Researcher: The target is a plasmid stabilization system protein from Planctomycetaceae: MARIILTAAAKNDLATIWSYIANDNPTAADKLLAQIDATFDLIRKSSDIGFSVENISPGLRCKPVKRNYLIFYKVSDSDIYIVHVLHAARDYERLFPS

The starting antibody Fv, with each chain numbered sequentially, is: VH: QVQLVQSGAEVKKPGSSVKVSCKASGGSSKIHAVSWVRQAPGQGLEWMGWIDTFVRKTNYAQKFQGRVIITADESSNTAYMELNSLKSEDTAVYYCAKLDESSIRYSNYYYDTIFSIWGQGTMVTVSS VL: DIVLTQTPLSLPVSLGDQASISCRSSQSLKDFLGYNDLHWYLQKPGQSPKLLIYKASNRLSGVPDRFSGSGSGTDFTLKISRVEAEDLGVYFCSQDLLFSPPTFGAGTKLELK

The predicted pose of the binder on its target:
Amino acid sequence: MARIILTAAAKNDLATIWSYIANDNPTAADKLLAQIDATFDLIRKSSDIGFSVENISPGLRCKPVKRNYLIFYKVSDSDIYIVHVLHAARDYERLFPS
Amino acid sequence: QVQLVQSGAEVKKPGSSVKVSCKASGGSSKIHAVSWVRQAPGQGLEWMGWIDTFVRKTNYAQKFQGRVIITADESSNTAYMELNSLKSEDTAVYYCAKLDESSIRYSNYYYDTIFSIWGQGTMVTVSS
Amino acid sequence: DIVLTQTPLSLPVSLGDQASISCRSSQSLKDFLGYNDLHWYLQKPGQSPKLLIYKASNRLSGVPDRFSGSGSGTDFTLKISRVEAEDLGVYFCSQDLLFSPPTFGAGTKLELK
């Protein structure tokens, strides 16, 4: 019964991604967000499918999505907290507490 | 099952500061994100700000920017709101509020700004 | 800031009546995933607010099925099919749409005639 908790930071990330892509192609933006949402469901069903990135932050896991996006999440009390959704080219290590 | 228990009522003079605590107890819910909301007598609810410990960020309503400091101590499962330079118009009940993950059932995901659990409120009276 | 306008501000009822409370937003509350980020709270006299409905139509665990929420975009409704004494108090809608601070409606007082 794992639940997905979308943090305010991750919510901001998704809105940014939508706005960036939808400016040129709203249909492509919708498709990417649907792929991200489907990947949240995969993580909910099996929280171990992402790889561990302890070097970035304790307990942090990462699951890639098409078009070079990364879902960063932590598991707390059997629930899954989506902490960021970012493009792989970003310098994202600076966004996480040490 | 989770409870948010706040510190007791306070009477303050204009120009002073107040620091209200909010401890999560019972159940397994942890302080990950907490908002502070106030309600002046006979008025509606006003969001003051929020802390997110996963990304170590605070966000304050523009009205309170520069006067409010929200912090959290994860080891004691306690959040704090400090309001400085108090004025008579700061007389209000101050609530902490958060998502209690165990109380919601239907969705692929939930925002942590859905306030499913509230503290009991702390009356702060500012008078000369 | 997103303004939420509730109508009516006062709703006198008899026990057993249906009640309907409206919340209108100054902009669409539909987020980028298609969910409506509108929630309903009840505040009884002397108590903290309590969440009833989240994301427009989802009842919180333990909320009686006589409460229902509906609406999309800018127009939302909370309905109570048979008002009971425990339902009396002030109802607030709220929004947590991204890039805006959370805001609340002014409230609707559900009270006996």
């Amino acid at each position: 019964m794992a639940r997905i908790i979308l943090t305010a930071a991750a919510k901001n990330d998704l809105a940014t991604i939508w706005s960036y892509i939808a400016n040129d192609n709203p249909t492509a933006a919708d498709k990417l967000l649907a792929q991200i949402d489907a990947t949240f469901d995969l993580i909910r069903k099996s929280s171990d499918i992402g790889f561990s990135v302890e070097n970035i932050s304790p307990g942090l896991r990462c699951k890639p999505v098409k078009r070079n996006y990364l879902i960063f999440y932590k598991v707390s009390d059997s629930d899954i907290y989506i902490v960021h959704v970012l493009h792989a080219a970003r310098d994202y290590e600076r966004l996480f507490p040490s | 099952q989770v409870q948010l228990v706040q510190s007791g009522a306070e009477v303050k003079k204009p120009g002073s500061s107040v620091k209200v605590s909010c401890k999560a107890s019972g159940g397994s819910s942890k302080i990950h994100a907490v908002s502070w909301v106030r309600q002046a007598p006979g008025q509606g609810l006003e969001w003051m700000g929020w802390i997110d410990t996963f990304v170590r960020k605070t966000n304050y309503a523009q009205k309170f920017q520069g006067r409010v400091i929200i912090t959290a101590d994860e080891s004691s499962n306690t959040a704090y709101m400090e309001l400085n330079s108090l004025k008579s118009e700061d007389t209000a009940v101050y609530y902490c509020a958060k998502l209690d993950e165990s109380s919601i059932r239907y969705s692929n995901y939930y925002y942590d700004t859905i306030f499913s659990i509230w503290g009991q409120g702390t009356m702060v009276t500012v008078s000369s | 800031d997103i303004v939420l306008t509730q109508t009516p501000l006062s709703l006198p009822v008899s026990l057993g009546d249906q009640a309907s409370i409206s919340c209108r937003s100054s902009q669409s509350l539909k987020d980028f995933l298609g969910y409506n980020d509108l929630h309903w709270y009840l505040q009884k006299p002397g108590q903290s607010p309590k969440l009833l409905i989240y994301k427009a139509s989802n009842r919180l665990s333990g909320v009686p099925d006589r409460f229902s929420g509906s609406g999309s975009g800018t127009d939302f409704t909370l309905k109570i099919s048979r008002v009971e004494a425990e339902d009396l108090g002030v109802y607030f809608c709220s929004q947590d749409l991204l890039f805006s601070p959370p805001t609340f409606g002014a409230g609707t007082k559900l009270e006996l005639k």

Modeller: All structures and binding outcomes here are predicted, not measured.

Researcher: What does heavy V55→A + D112→M do?

Modeller: Heavy V55 grazes target A9, V83, H84 and P97, while heavy D112 brushes target L6, T7 and A8. Predicted affinity is lower, with no reliable pose to explain why.

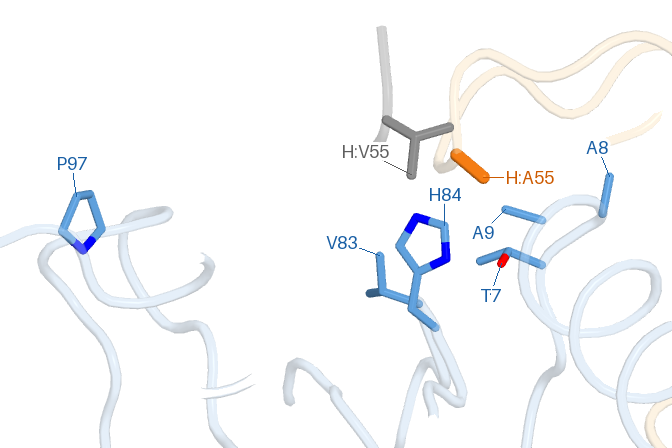
Heavy V55→A near target V83 and H84, with the old side chain gray, the new orange and target residues blue. Each close-up shows one of several predicted models, with close polar atoms joined by dashes; only those that persist from model to model count as bonds in the text.

Researcher: And heavy D112→M + light F99→H?

Modeller: Heavy D112 makes little contact, but light F99 rests against target N12 and A15. Predicted affinity drops. The pose is uncertain, so lost hydrophobic packing is only a guess.

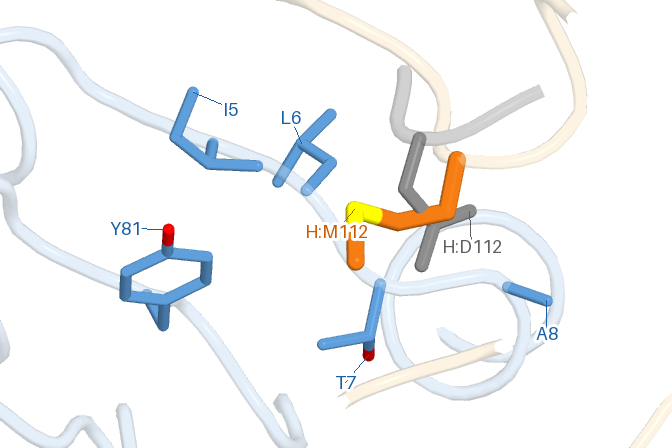
Heavy D112→M near target I5, T7 and Y81.

Researcher: What about heavy N108→Y + light D31→N + light Y35→N?

Modeller: Heavy N108 skims target I4, D41 and R44; neither light residue makes steady contact. This variant has lower predicted affinity and no dependable pose to interpret.

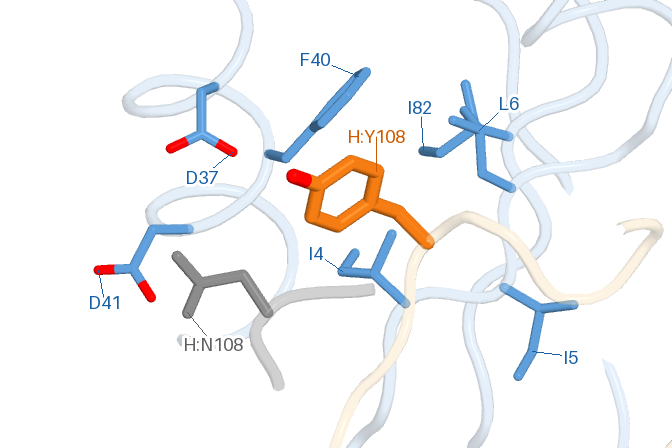
Heavy N108→Y, overlaid on the earlier pose, near target I4, D37 and D41.

Researcher: Heavy H32→S + V55→W + Y110→K?

Modeller: Heavy H32 hydrogen-bonds to target S76 and touches Y81, while heavy V55 makes glancing contacts. Heavy Y110 lies against target R3 and I5 and pairs backbones with L6. Predicted affinity falls. No pose is trustworthy, though lysine beside target R3 might be repelled.

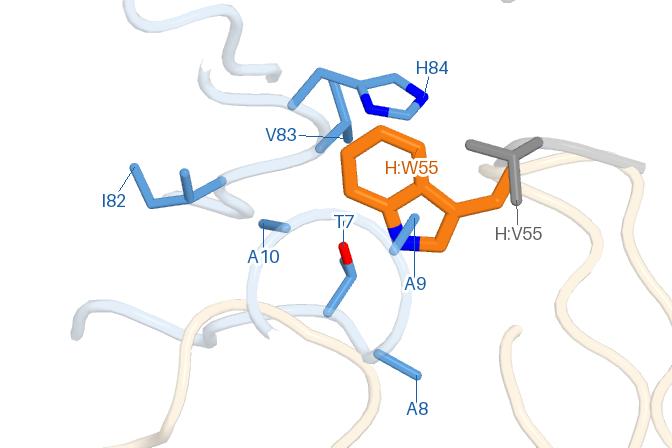
Heavy V55→W, overlaid on the earlier pose, near target A9, V83 and H84.

Researcher: How does heavy H32→R + N108→D + Y110→F fare?

Modeller: These positions adjoin target Y81, R44 and I5, respectively. Predicted affinity is higher, making this the running best. Heavy R32 touches target Y81, heavy D108 grazes target I4, and heavy F110 keeps the backbone bond to target L6, now joined by heavy D112. Better backbone pairing may help, but no mutation is isolated.

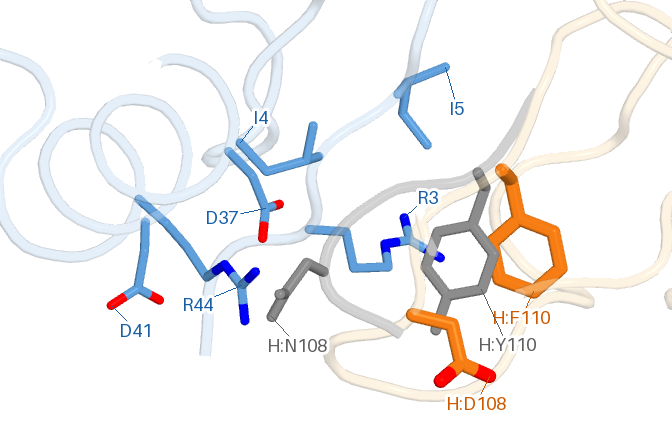
Heavy Y110→F + N108→D near target R3, I4, I5 and R44.

Researcher: From there, heavy I104→T + T113→Y?

Modeller: Heavy I104 leans on target R3, and heavy T113 hydrogen-bonds to target K11. Predicted affinity is essentially unchanged, so the running best stays. Heavy T104 scarcely reaches target R3, while heavy Y113 meets target A8; new packing may offset the lost contacts.

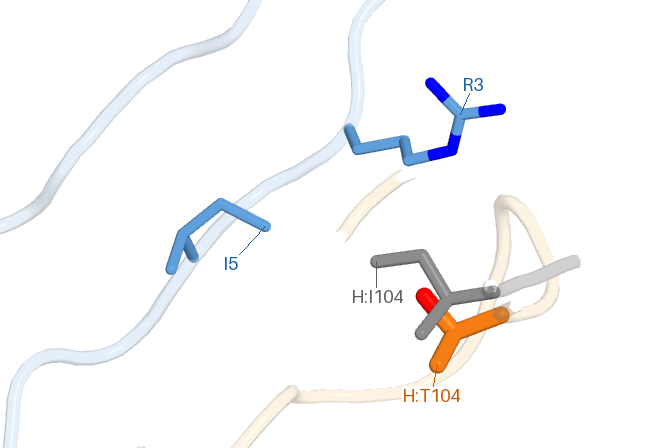
Heavy I104→T near target R3 and I5.

Researcher: What happens with heavy K57→A + light L33→R?

Modeller: Heavy K57 brushes target H84, and light L33 sits against target D37. Predicted affinity rises, and both mutations carry forward. Light R33 forms salt bridges with target D37 and D41, while heavy A57 only grazes target A9. Matching that acidic helix face with positive charge is the likely benefit, though the mutations come together.

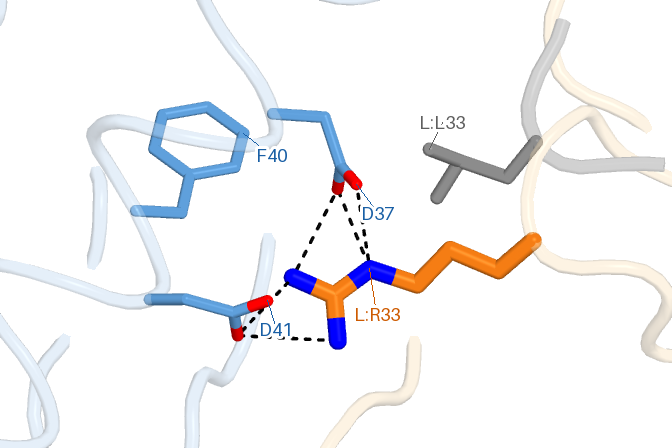
Light L33→R near target D37, F40 and D41.

Researcher: And heavy D52→P + Y111→A?

Modeller: Heavy D52 just reaches target T7; heavy Y111 packs against target L6 and K11. Predicted affinity is much lower, without a reliable pose. Losing the ring could leave a gap, and proline could distort CDR-H2.

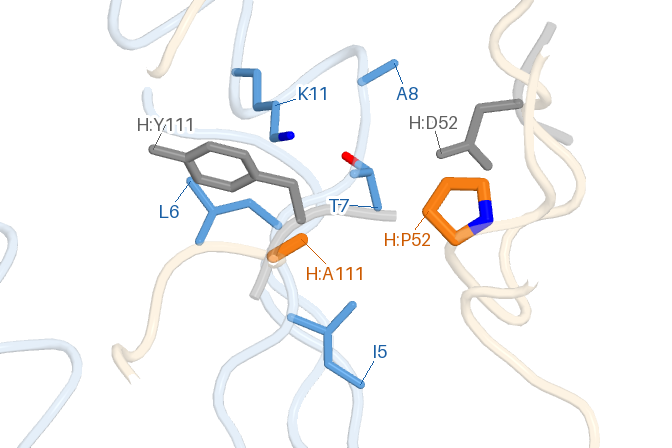
Heavy Y111→A + D52→P near target L6, T7 and K11.

Researcher: What does heavy V55→A + D112→M do on the current running best?

Modeller: Here heavy V55 contacts target V83, H84 and F96. Heavy D112 touches target T7 and bonds to the backbones of L6 and A8. Predicted affinity is higher, and the pair is kept.

Heavy A55 rests on target H84. Heavy M112 retains the bond to target L6 and covers I5, T7 and Y81, a largely nonpolar patch that plausibly suits methionine. The same pair lowers predicted affinity in the starting design, so its effect depends on the surrounding sequence.

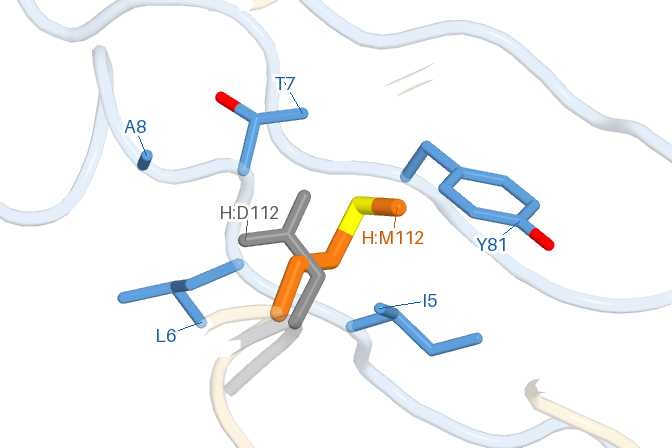
Heavy D112→M near target I5, T7 and Y81.

Researcher: Heavy S107→R + light F99→S?

Modeller: Heavy S107 skims target R3, while light F99 nestles against target A15, W18 and L33. Predicted affinity falls sharply. Heavy R107 only brushes the target's N-terminus, and light S99 hardly reaches target A15, probably leaving that hydrophobic patch uncovered.

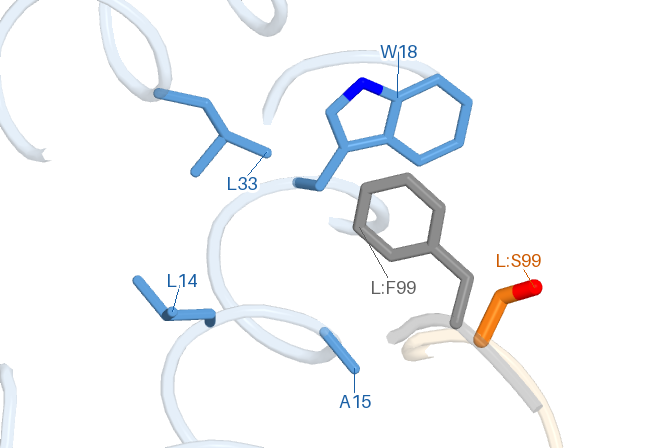
Light F99→S near target A15, W18 and L33.

Researcher: And heavy S107→W + light F99→M?

Modeller: Starting from those same contacts, predicted affinity is lower. Heavy W107 merely grazes target R3. Light M99 holds target A15 and W18 but misses L33, suggesting that methionine only partly replaces the ring.

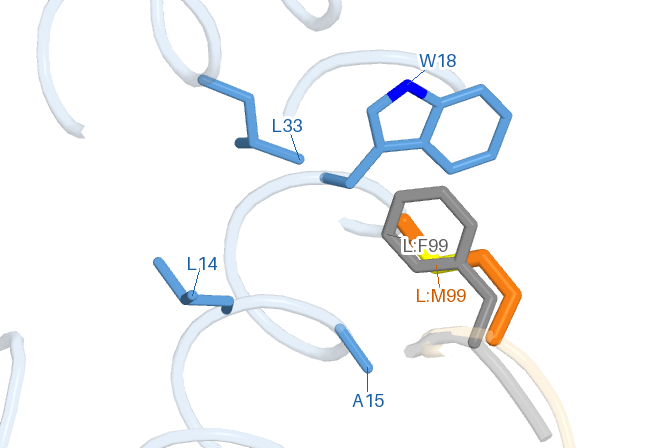
Light F99→M near target A15, W18 and L33.

Researcher: What about heavy A33→P + light L97→G?

Modeller: Heavy A33 has no steady contact, and light L97 brushes target K11. Predicted affinity is much higher, giving a new running best. Heavy P33 packs against target A8, light G97 still grazes target K11, and heavy R56 gains contacts with target R94, L95 and F96. Proline restricts the backbone and glycine frees it, so either might help the loops settle.

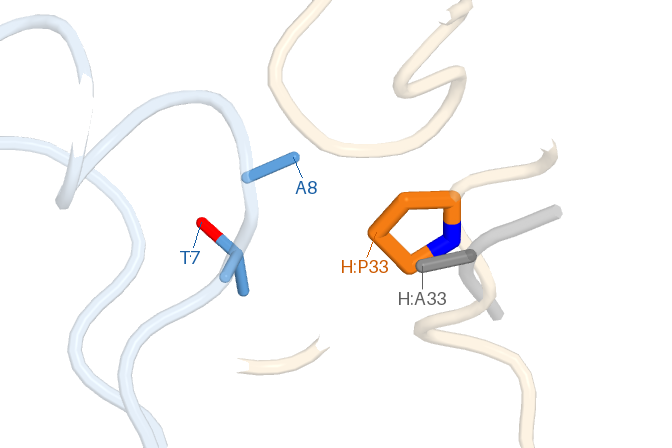
Heavy A33→P near target T7 and A8.

Researcher: Heavy F54→I + R56→D + I104→F?

Modeller: Heavy F54 contacts target K74, V83 and P97; heavy R56 holds target R94 through F96; heavy I104 bonds through its backbone to target R3. Predicted affinity drops steeply. The pose shifts, heavy I54 meets target K74, S76 and Y81, and the other two lose steady contact. Releasing the target's C-terminal stretch may contribute.

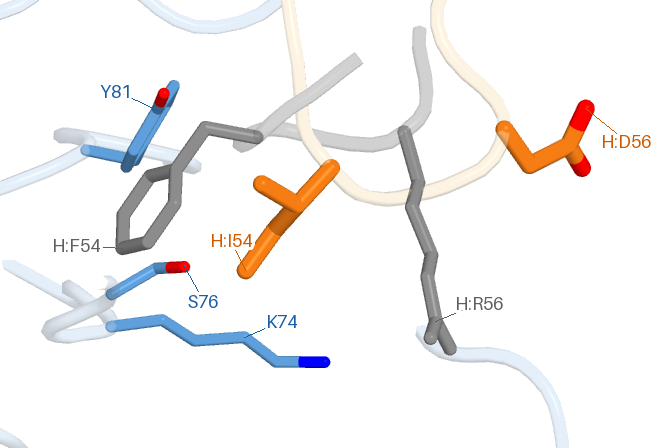
Heavy F54→I + R56→D near target K74, S76 and Y81, with the old binder overlaid on the new pose.

Researcher: How about heavy E101→A + light F32→H?

Modeller: Heavy E101 lies against target I5 and Y81, hydrogen-bonding to the latter, and light F32 touches target L33. The result is lower predicted affinity. Heavy A101 keeps only a backbone bond to target R3, while light H32 bonds to target D37, apparently too little compensation.

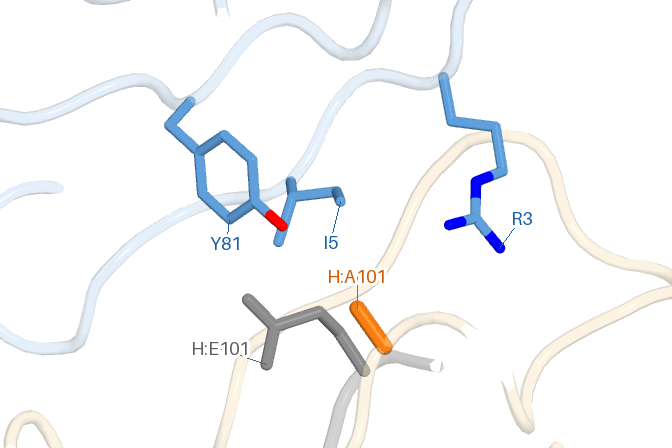
Heavy E101→A near target R3, I5 and Y81.

Researcher: And heavy R56→T + I104→V?

Modeller: Heavy R56 bonds to target R94's backbone and packs against L95 and F96; heavy I104 bonds to target R3. Predicted affinity is far lower. Heavy V104 preserves its bond, but heavy T56 only skims target P97, pointing to the loss of arginine's reach.

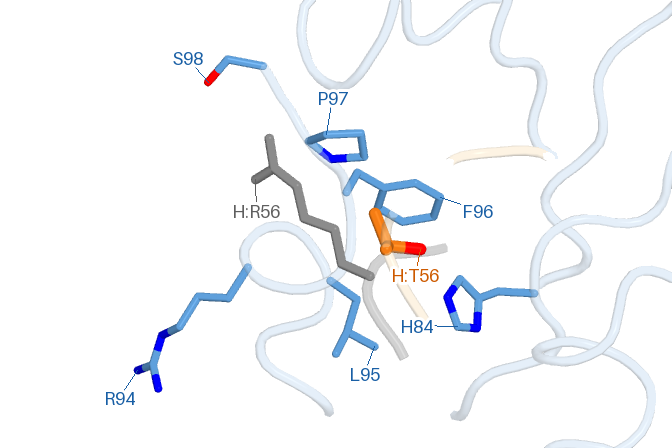
Heavy R56→T near target R94, L95, F96 and P97.

Researcher: Heavy Y111→I + M112→H?

Modeller: Heavy Y111 contacts target L6 and K11, and heavy M112 covers target I5, T7 and Y81. There is a large fall in predicted affinity. Heavy I111 keeps both partners, whereas heavy H112 loses most packing and the backbone bond to target L6. The more polar histidine may fit poorly.

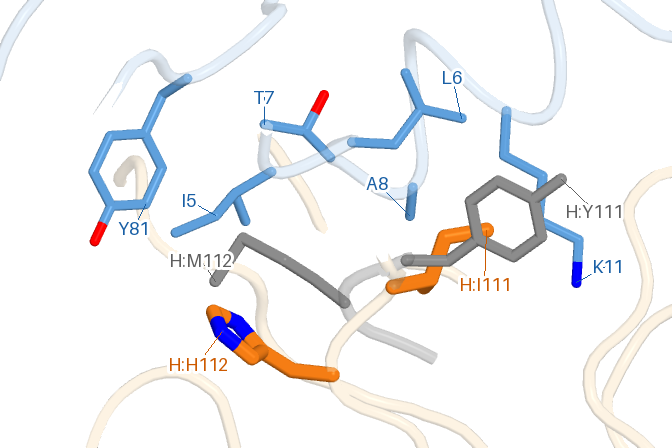
Heavy M112→H + Y111→I near target I5, L6, K11 and Y81.

Researcher: What does heavy I31→G + D108→S do?

Modeller: Heavy I31 lacks steady contact. Heavy D108 pairs backbones with target I4 and forms a salt bridge with R44. Predicted affinity is much lower. Heavy S108 retains only the pairing, so the lost charge may matter, although glycine could also loosen CDR-H1.

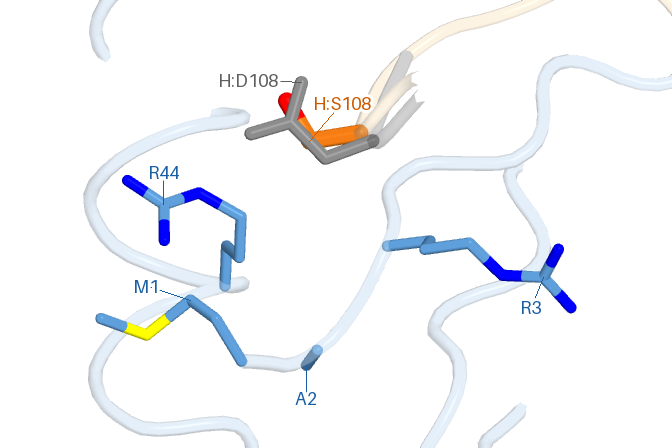
Heavy D108→S near target R3 and R44.

Researcher: And heavy A55→S + I104→Y?

Modeller: Heavy A55 touches target H84 and bonds to it through the backbone, as heavy I104 bonds to target R3. Predicted affinity ends up far lower. Heavy S55 keeps the packing without the bond, heavy Y104 disengages, and heavy P33 and W50 lose target contacts, suggesting that the loops sit less well.

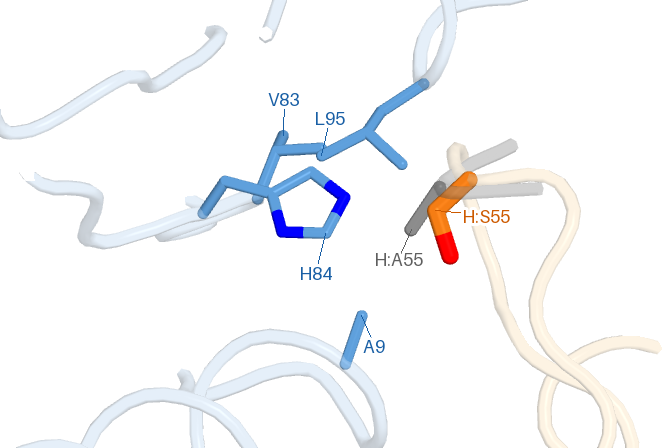
Heavy A55→S near target A9, V83 and H84.

Researcher: Which design is best overall?

Modeller: The one carrying heavy H32→R + A33→P + V55→A + K57→A + N108→D + Y110→F + D112→M and light L33→R + L97→G. Its modelled interface is confident and its predicted affinity far above the start: VH: QVQLVQSGAEVKKPGSSVKVSCKASGGSSKIRPVSWVRQAPGQGLEWMGWIDTFARATNYAQKFQGRVIITADESSNTAYMELNSLKSEDTAVYYCAKLDESSIRYSDYFYMTIFSIWGQGTMVTVSS VL: DIVLTQTPLSLPVSLGDQASISCRSSQSLKDFRGYNDLHWYLQKPGQSPKLLIYKASNRLSGVPDRFSGSGSGTDFTLKISRVEAEDLGVYFCSQDGLFSPPTFGAGTKLELK

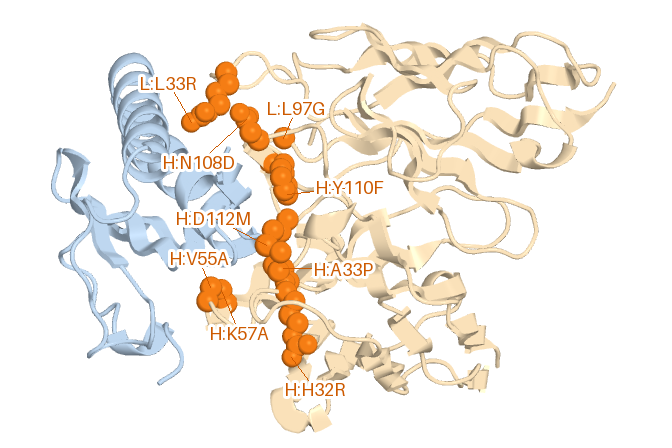
The final complex, with the target pale blue, the binder pale orange and mutated side chains as orange spheres.

Researcher: What does this target want from a binder?

Modeller: The predictions favor a CDR-H3 that pairs backbones with target I4 and L6 through heavy D108, F110 and M112. Around it, they favor nonpolar packing: methionine at heavy 112 over target I5 and Y81, proline at heavy 33 against target A8, and aromatic rings at heavy 54, heavy 111 and light 99.

They also favor matched polar groups: light R33 facing target D37 and D41, heavy D108 facing target R44, heavy E101 bonding to target Y81, and the long heavy R56 reaching target R94 through F96.

They argue against shortening these side chains or putting polar groups on the hydrophobic patches. Because every variant combines mutations, each single-position preference remains an inference.